The target was a ClpX-type ZB domain-containing protein, possibly one domain of it, with this sequence: MKTNNEEGCGLCNATWGEYHRDIEGEDMFFCCNICADIFQNMVEEVKKRTGWNTIDRVELHGNYSSGRECTAYSGSNQFKYYFRTYGDGRMMKFEER

The starting antibody Fv, numbered sequentially along each chain, was: VH: EVKLVESGGGLGQPGGSLRLSCATSGFTFDDYVMNWARQPPGKALEWLGFIGSVVHGYTTEYSASVKGRFTISRDNSQGILYLQMNTLRAEDSATYYCARLNGSALDYWGQGTSVTVSS VL: DVLMTQTPLSLPVSLGDQASISCRFSQSSLRPRRKRPVEWYLQKSGQSPKLLIYKSSNRASGVPDRFSGSGSGTDFTLKISRVEAEDLGVYYCFQSTTIPFTFGGGTKLEIK

Predicted starting complex, target first:
Amino acid sequence: MKTNNEEGCGLCNATWGEYHRDIEGEDMFFCCNICADIFQNMVEEVKKRTGWNTIDRVELHGNYSSGRECTAYSGSNQFKYYFRTYGDGRMMKFEER
Amino acid sequence: EVKLVESGGGLGQPGGSLRLSCATSGFTFDDYVMNWARQPPGKALEWLGFIGSVVHGYTTEYSASVKGRFTISRDNSQGILYLQMNTLRAEDSATYYCARLNGSALDYWGQGTSVTVSS
Amino acid sequence: DVLMTQTPLSLPVSLGDQASISCRFSQSSLRPRRKRPVEWYLQKSGQSPKLLIYKSSNRASGVPDRFSGSGSGTDFTLKISRVEAEDLGVYYCFQSTTIPFTFGGGTKLEIK
Repeated sequence: MKTNNEEGCGLCNATWGEYHRDIEGEDMFFCCNICADIFQNMVEEVKKRTGWNTIDRVELHGNYSSGRECTAYSGSNQFKYYFRTYGDGRMMKFEER
Repeated sequence: EVKLVESGGGLGQPGGSLRLSCATSGFTFDDYVMNWARQPPGKALEWLGFIGSVVHGYTTEYSASVKGRFTISRDNSQGILYLQMNTLRAEDSATYYCARLNGSALDYWGQGTSVTVSS
Repeated sequence: DVLMTQTPLSLPVSLGDQASISCRFSQSSLRPRRKRPVEWYLQKSGQSPKLLIYKSSNRASGVPDRFSGSGSGTDFTLKISRVEAEDLGVYYCFQSTTIPFTFGGGTKLEIK
């Protein structure tokens, strides 16, 4: 999966750390396992709500405490949403936009 | 309006201690990795260390020049970053800055606080 | 530790000149899975550093378009297309990819 955080952690765009995880068939970098968990939980929720088989790209804006405004893409389809998690990565809020 | 304000600088004695504070406002402190850097008069900037955000478990990392002598801590309820400086040396004389890490960048810096360690 | 070498150490210019500042990483620092981007800061006399460029090529908010960053791998460049008086000061490159984080040694941009 591609994001607008191309040179950093897939969730927070930080550049230190060495964590990697396979998400949507691609090896993605994260600064830590918690950022990877948050990202993966978000992906699963998008798939659940949209019924999409795959997600090609996600654009994320925001941070942990205020939440993130996002757009996910699958082919020509898009899905706009907001999400926020607890510190352990569990979904706290997810709102379609 | 993100603000960072250092305080606690002054004169120190070799082998003594000082504690610096960085008061923050205008952002959610707990979300950010926070850093200390210093600059001796007329010299280059030197990164000293950081303390991680909530998702990083508040881990600390230090440059070799200060490791074992300096300790970074944070008060998340008040939004204050600290630098405890022990076993002071003359080469610790510098302006000390706190800075917020956003992605890869130190995007906001304080004005600095001066530390002079007498020789 | 990642060593960052800036050149030149001092760059005397006339107003309106183009300026170019180089930052080079030590060759012993390899990251096979990720790029190693660079930030650029300007520190004017008597002030704290200010972010100019993040992730090698992106201008920070309020930074004029006469500033541009480029580079990849181990070699990075900051360019100023037409130097103005407000651009004078010391420029630093910075990396936050490998702990410990490191600054370059600085480049002083000054009037001839």

Every structure and every change in binding that follows was computed, and none was measured.

The first variant combined heavy-chain p.Ser104Ala with light-chain p.Arg31Tyr, p.Ser96Ala and p.Phe101Ile. Ser104 had rested against target Thr15, and Phe101 against target Trp16. Ser96 had hydrogen-bonded to both, while Arg31 had bonded to the Thr15 backbone and formed a salt bridge with target Glu18. Relative to the starting design, our initial template, the predicted effect was negative. No reliable pose emerged. Losing polar groups may have mattered, but no single substitution could be blamed.

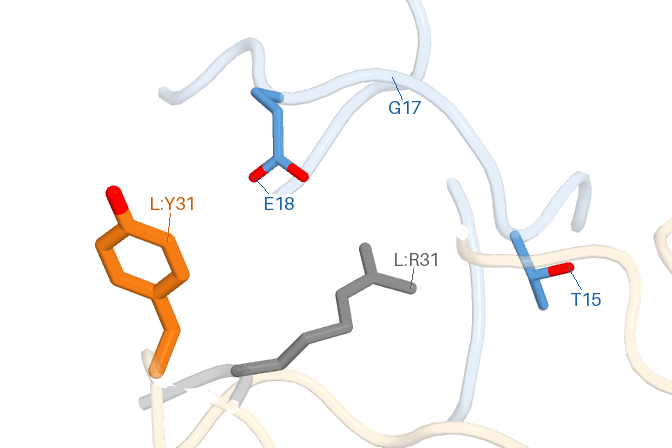
Light-chain p.Arg31Tyr laid onto the earlier pose near Thr15, Gly17 and Glu18, with the old side chain gray, the new one orange and target residues blue. Each close-up shows one of several predicted models, with close polar atoms joined by dashes; the text counts only contacts that most of the models share.

Heavy-chain p.Val33Tyr replaced a valine that only grazed target Trp16. This was predicted to impair binding. The complex could not be modelled with confidence, perhaps because a large ring had too little room beside the tryptophan.

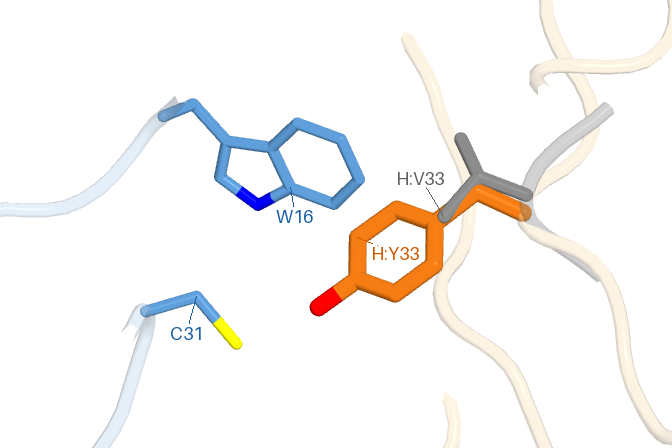
Heavy-chain p.Val33Tyr with target Trp16 and Cys31.

Next came light-chain p.Lys55Val. The lysine had hydrogen-bonded to the target backbone at Glu7 and Asn13, and to the Asn13 side chain. Predicted binding suffered, and the pose became uncertain. Valine has neither the reach nor the amino group of lysine, which probably explained the loss.

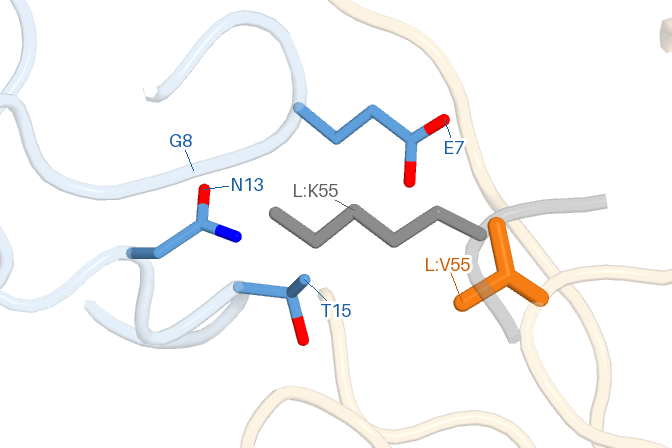
Light-chain p.Lys55Val with target Glu7, Gly8, Asn13 and Thr15.

Light-chain p.Lys55Gly removed that same hydrogen-bonding side chain altogether. The predicted effect was negative here too, with no dependable pose. Since glycine could hardly have crowded the site, both results pointed to a need for the lysine's bonds to this target loop.

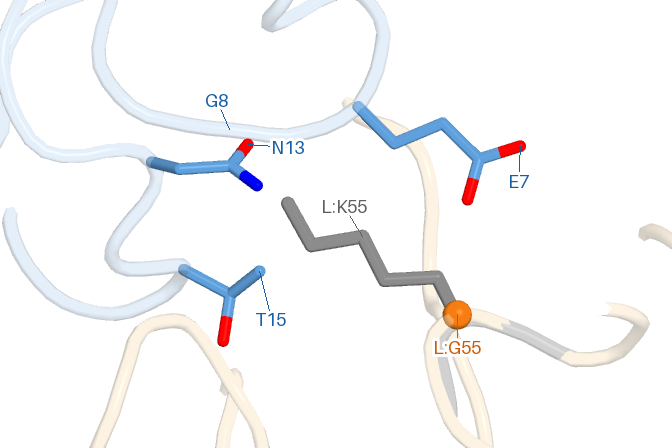
Light-chain p.Lys55Gly laid onto the earlier pose near target Glu7, Gly8, Asn13 and Thr15.

In CDR-H2, heavy-chain p.Val55Ile lengthened a side chain that lay against target Tyr64. The substitution was predicted to improve binding, and the variant became the template. Isoleucine kept Tyr64 and also reached Cys35 in a target helix, so its extra carbon probably filled a little nonpolar space.

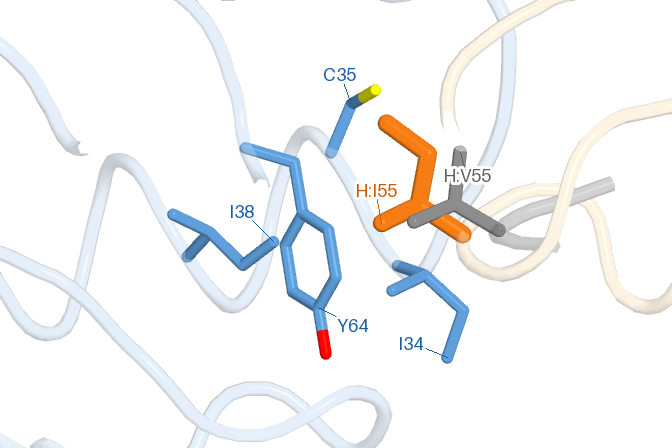
Heavy-chain p.Val55Ile with target Ile34, Cys35, Ile38 and Tyr64.

Heavy-chain p.Val33Ile and p.Leu101Met then came with light-chain p.Arg33His and p.Ser96Phe. Both heavy-chain residues had brushed target Trp16. Arg33 had packed and hydrogen-bonded with target His20 and paired with target Asp27, while Ser96 had bonded to Thr15 and Trp16. The combination was predicted to impair binding severely, and it gave no trustworthy pose. A phenyl ring in the serine's small polar site was one plausible cause.

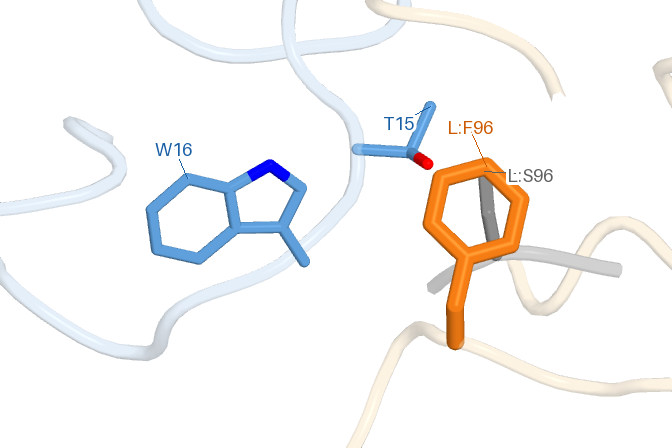
Light-chain p.Ser96Phe with target Thr15 and Trp16.

Another variant joined heavy-chain p.Phe50Met and p.Ser104Tyr to light-chain p.Ser96Gly and p.Phe101Asp. The phenylalanines had packed against target Trp16, Ser104 had touched target Thr15, and Ser96 had bonded to both. The predicted effect was strongly negative. The binder could not be placed reliably, possibly because Trp16 had lost aromatic neighbours, although the serine substitutions could also have contributed.

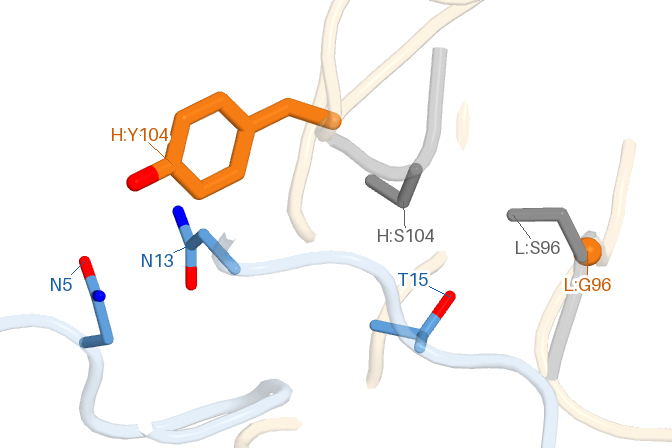
Light-chain p.Ser96Gly and heavy-chain p.Ser104Tyr laid onto the earlier pose near target Asn5, Asn13 and Thr15.

Heavy-chain p.Thr28Ser was tried with light-chain p.Arg31Ser, p.Lys35Thr and p.Ile99Leu. Thr28 had skimmed target Ser65, Arg31 had paired with target Glu18, and Lys35 and Ile99 had leaned on target Glu7 and Trp16, respectively. Predicted binding was essentially unchanged, so the template stayed. Ser31 and Leu99 held no lasting contact, and Thr35 only brushed Glu7. However, Ser28 hydrogen-bonded to Ser65, light-chain Lys55 to the target Glu6 backbone, and light-chain Thr97 to Thr15. Gains may have offset losses, and the Glu18 salt bridge appeared dispensable.

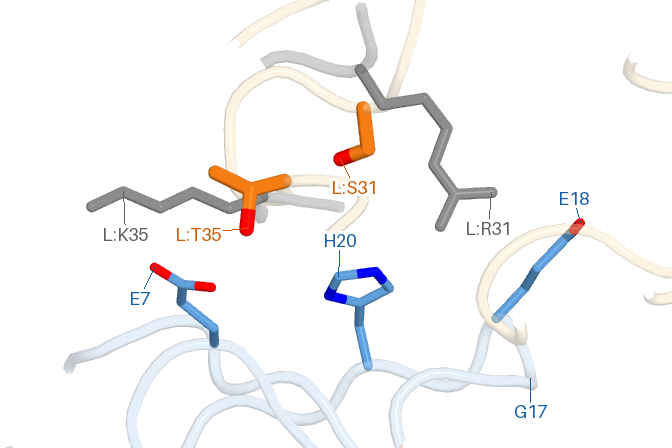
Light-chain p.Arg31Ser and p.Lys35Thr with target Glu7, Gly17, Glu18 and His20.

Heavy-chain p.His56Val exchanged a CDR-H2 ring that sat against target Trp16 for a short, branched group. It was predicted to impair binding greatly. No convincing pose remained, suggesting that the histidine's flat shape or its polarity mattered there.

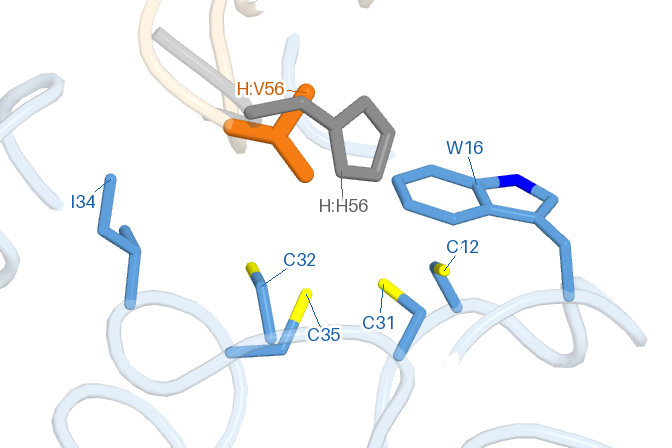
Heavy-chain p.His56Val with target Cys12, Trp16, Cys31, Cys32, Ile34 and Cys35.

Heavy-chain p.Val33Asp put a carboxylate where valine had made glancing contact with target Trp16. The predicted effect was positive, and this became the template. Aspartate hydrogen-bonded to Trp16, presumably at the indole NH. Heavy-chain His56 also gained contact with target Cys31, and the bonds from light-chain Lys55 to Glu6 and Thr97 to Thr15 appeared again. Given the tyrosine result, this position seemed to suit a compact acceptor better than added bulk.

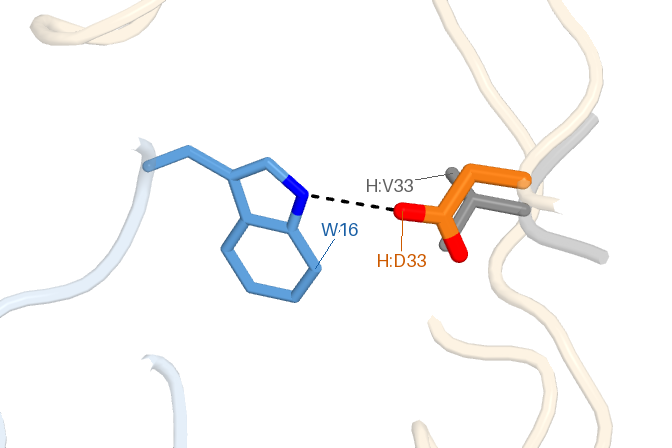
Heavy-chain p.Val33Asp with target Trp16.

In CDR-H3, heavy-chain p.Ala105Pro altered a residue with no lasting target contact. The predicted effect was neutral, and the template was retained. Proline also stayed clear of the target, which probably explained the tolerance, although light-chain Thr97 gained packing against target Thr15.

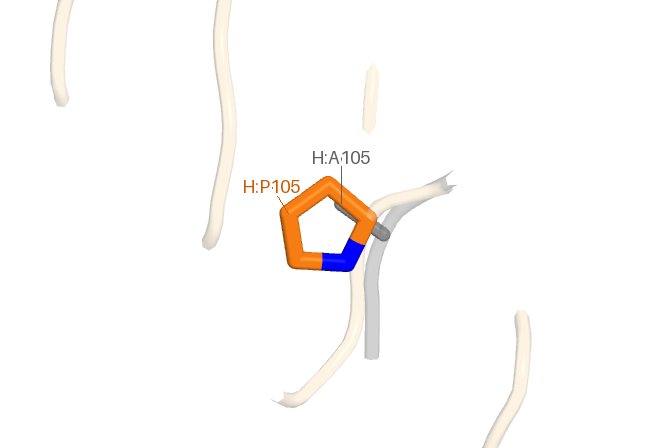
Heavy-chain p.Ala105Pro, with no target residue near enough to draw.

Heavy-chain p.Phe50Ile was combined with light-chain p.Arg31Leu, p.Pro37Tyr and p.Ile99Val. Phe50 and Ile99 had flanked target Trp16, Arg31 had engaged target Glu18 and the Gly17 backbone, and Pro37 had lightly touched target Glu7 and Thr15. Predicted binding fell sharply, and the pose was unresolved. Thinner packing around Trp16 or crowding by the tyrosine could have been responsible.

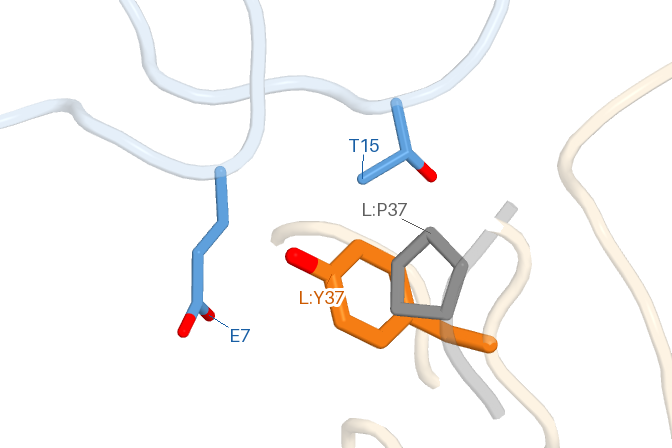
Light-chain p.Pro37Tyr with target Glu7 and Thr15.

Then heavy-chain p.Val54Tyr accompanied light-chain p.Arg31Tyr, p.Arg34Ser and p.Ser96Ile. Val54 had touched target Tyr64, and Arg31 had held Gly17 and Glu18. Arg34 had bonded to the target backbone at Thr15 and Gly17 and lain against Phe29, while Ser96 had bonded to Thr15 and Trp16. Together they were predicted to impair binding markedly. Tyr54 kept Tyr64 and added target Gly87, but Tyr31 and Ser34 lost steady contact, and Ile96 kept only its backbone bond to Thr15. Elsewhere, heavy-chain Ile55 shifted from target Cys35 to Ile34 and Ile38, and heavy-chain Gly103 bonded to Thr15, while heavy-chain Asp31 and Ser104 lost packing. The new contacts apparently could not replace the light chain's polar network.

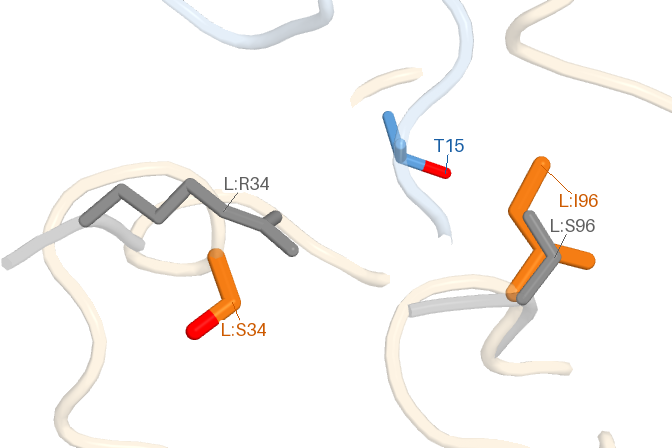
Light-chain p.Arg34Ser and p.Ser96Ile near target Thr15, with the old binder laid onto the new pose.

Heavy-chain p.Phe50Trp enlarged a ring that packed against target Trp16. Predicted binding hardly moved, leaving the template in place. The tryptophan made the same contact, so either aromatic ring seemed adequate.

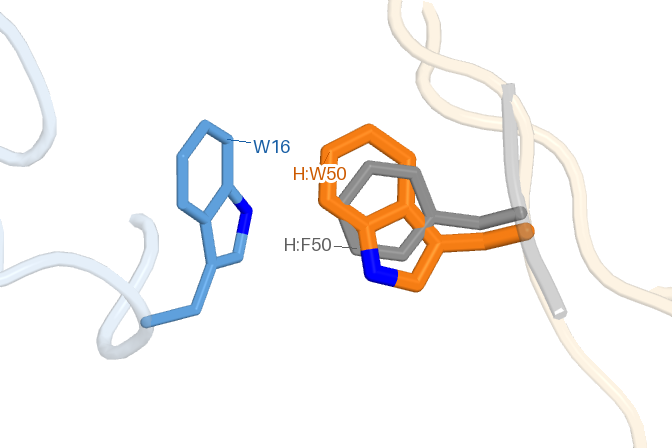
Heavy-chain p.Phe50Trp with target Trp16.

Heavy-chain p.His56Met replaced the histidine that by now touched both Trp16 and Cys31 of the target. The predicted effect was heavily negative, and no credible pose was found. Neither short valine nor flexible methionine had stood in for histidine, which suggested that hydrophobic contact alone was insufficient.

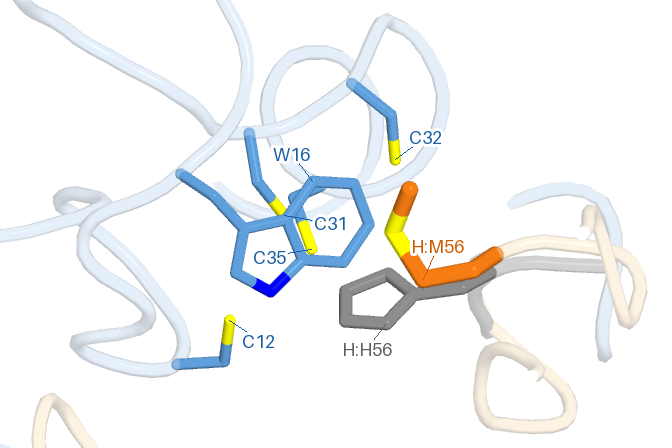
Heavy-chain p.His56Met with target Cys12, Trp16, Cys31, Cys32 and Cys35.

Heavy-chain p.Gly103Val came with light-chain p.Arg34Leu, p.Ser96Gly and p.Phe101Tyr. Gly103 had skirted the target loop from Cys12 to Thr15, and Arg34 had contacted target Thr15, Gly17 and Phe29. Ser96 had bonded to Thr15 and Trp16, and Phe101 had packed against Trp16. This set was predicted to impair binding substantially. The pose was unreliable. Lost hydrogen-bond donors and added bulk near the loop were both possible reasons.

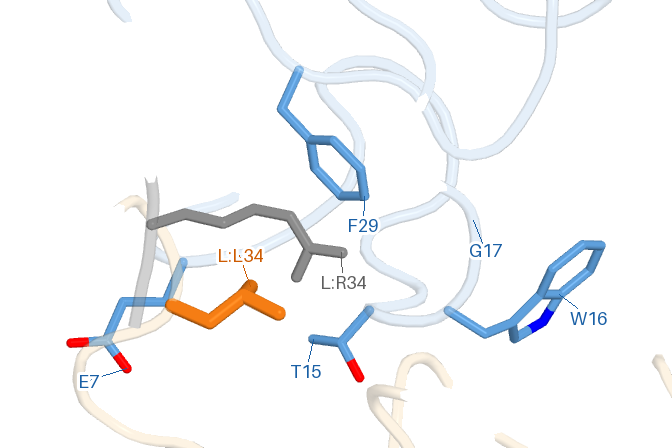
Light-chain p.Arg34Leu laid onto the earlier pose near target Glu7, Thr15, Trp16, Gly17 and Phe29.

A light-chain variant carried p.Ser29Phe, p.Pro32Gly and p.Arg33Gly in CDR-L1, with p.Thr98Ser in CDR-L3. Of the old residues, only Arg33 had steadily touched the target, at His20. The combination was predicted to improve binding and became the template. None of the new residues made lasting contact, but their neighbours rearranged. Light-chain Arg31 took up target His20 and a salt bridge with Asp27, and Arg34 traded its backbone bond at target Gly17 for one at Glu7. Light-chain Lys55 lost its bond to the Asn13 backbone. The glycines may have let the loop settle differently, though no substitution was tested alone.

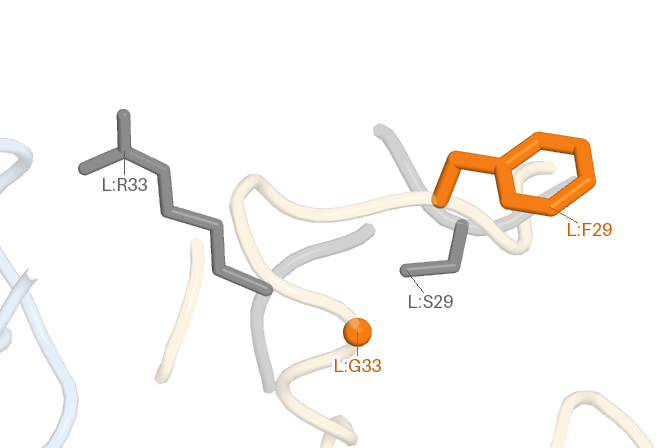
Light-chain p.Arg33Gly and p.Ser29Phe, with the old binder laid onto the new pose and no target residue near enough to draw.

That variant was the best overall, with a confidently modelled interface and far better predicted binding than the start. It carried heavy-chain p.Val33Asp and p.Val55Ile, plus light-chain p.Ser29Phe, p.Pro32Gly, p.Arg33Gly and p.Thr98Ser.

Its sequence was: VH: EVKLVESGGGLGQPGGSLRLSCATSGFTFDDYDMNWARQPPGKALEWLGFIGSVIHGYTTEYSASVKGRFTISRDNSQGILYLQMNTLRAEDSATYYCARLNGSALDYWGQGTSVTVSS VL: DVLMTQTPLSLPVSLGDQASISCRFSQSFLRGGRKRPVEWYLQKSGQSPKLLIYKSSNRASGVPDRFSGSGSGTDFTLKISRVEAEDLGVYYCFQSTSIPFTFGGGTKLEIK

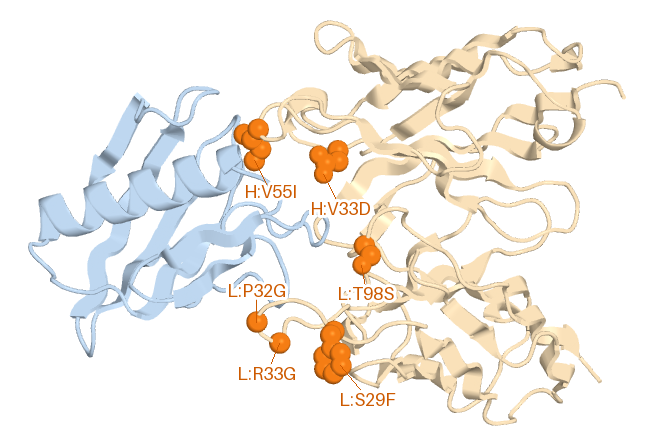
The whole final complex, with the target pale blue, the binder pale orange and side chains that differ from the start as orange spheres.

So what did this target want? The predictions favored a close fit around its Thr15 and Trp16. On the heavy chain, that meant a compact acceptor such as aspartate at 33, an aromatic ring at 50 and histidine at 56. Nearby, isoleucine at 55 bridged target Cys35 and Tyr64, and Asp31, never varied, bonded to target Ser65.

On the light chain, the predictions favored a long donor, lysine, at 55 for the target loop spanning Glu6 to Asn13. They also supported keeping the small polar Ser96, the backbone-bonding Arg34 and the aromatic Phe101, although these were only ever changed in combinations. Arg31 could pair with either Glu18 or Asp27 of the target, and a more flexible CDR-L1 may have helped. The things to avoid were a bulky ring at heavy-chain 33, nonpolar replacements for heavy-chain His56, removal of the light-chain Lys55 amino group, and disturbing several partners of Thr15 and Trp16 at once.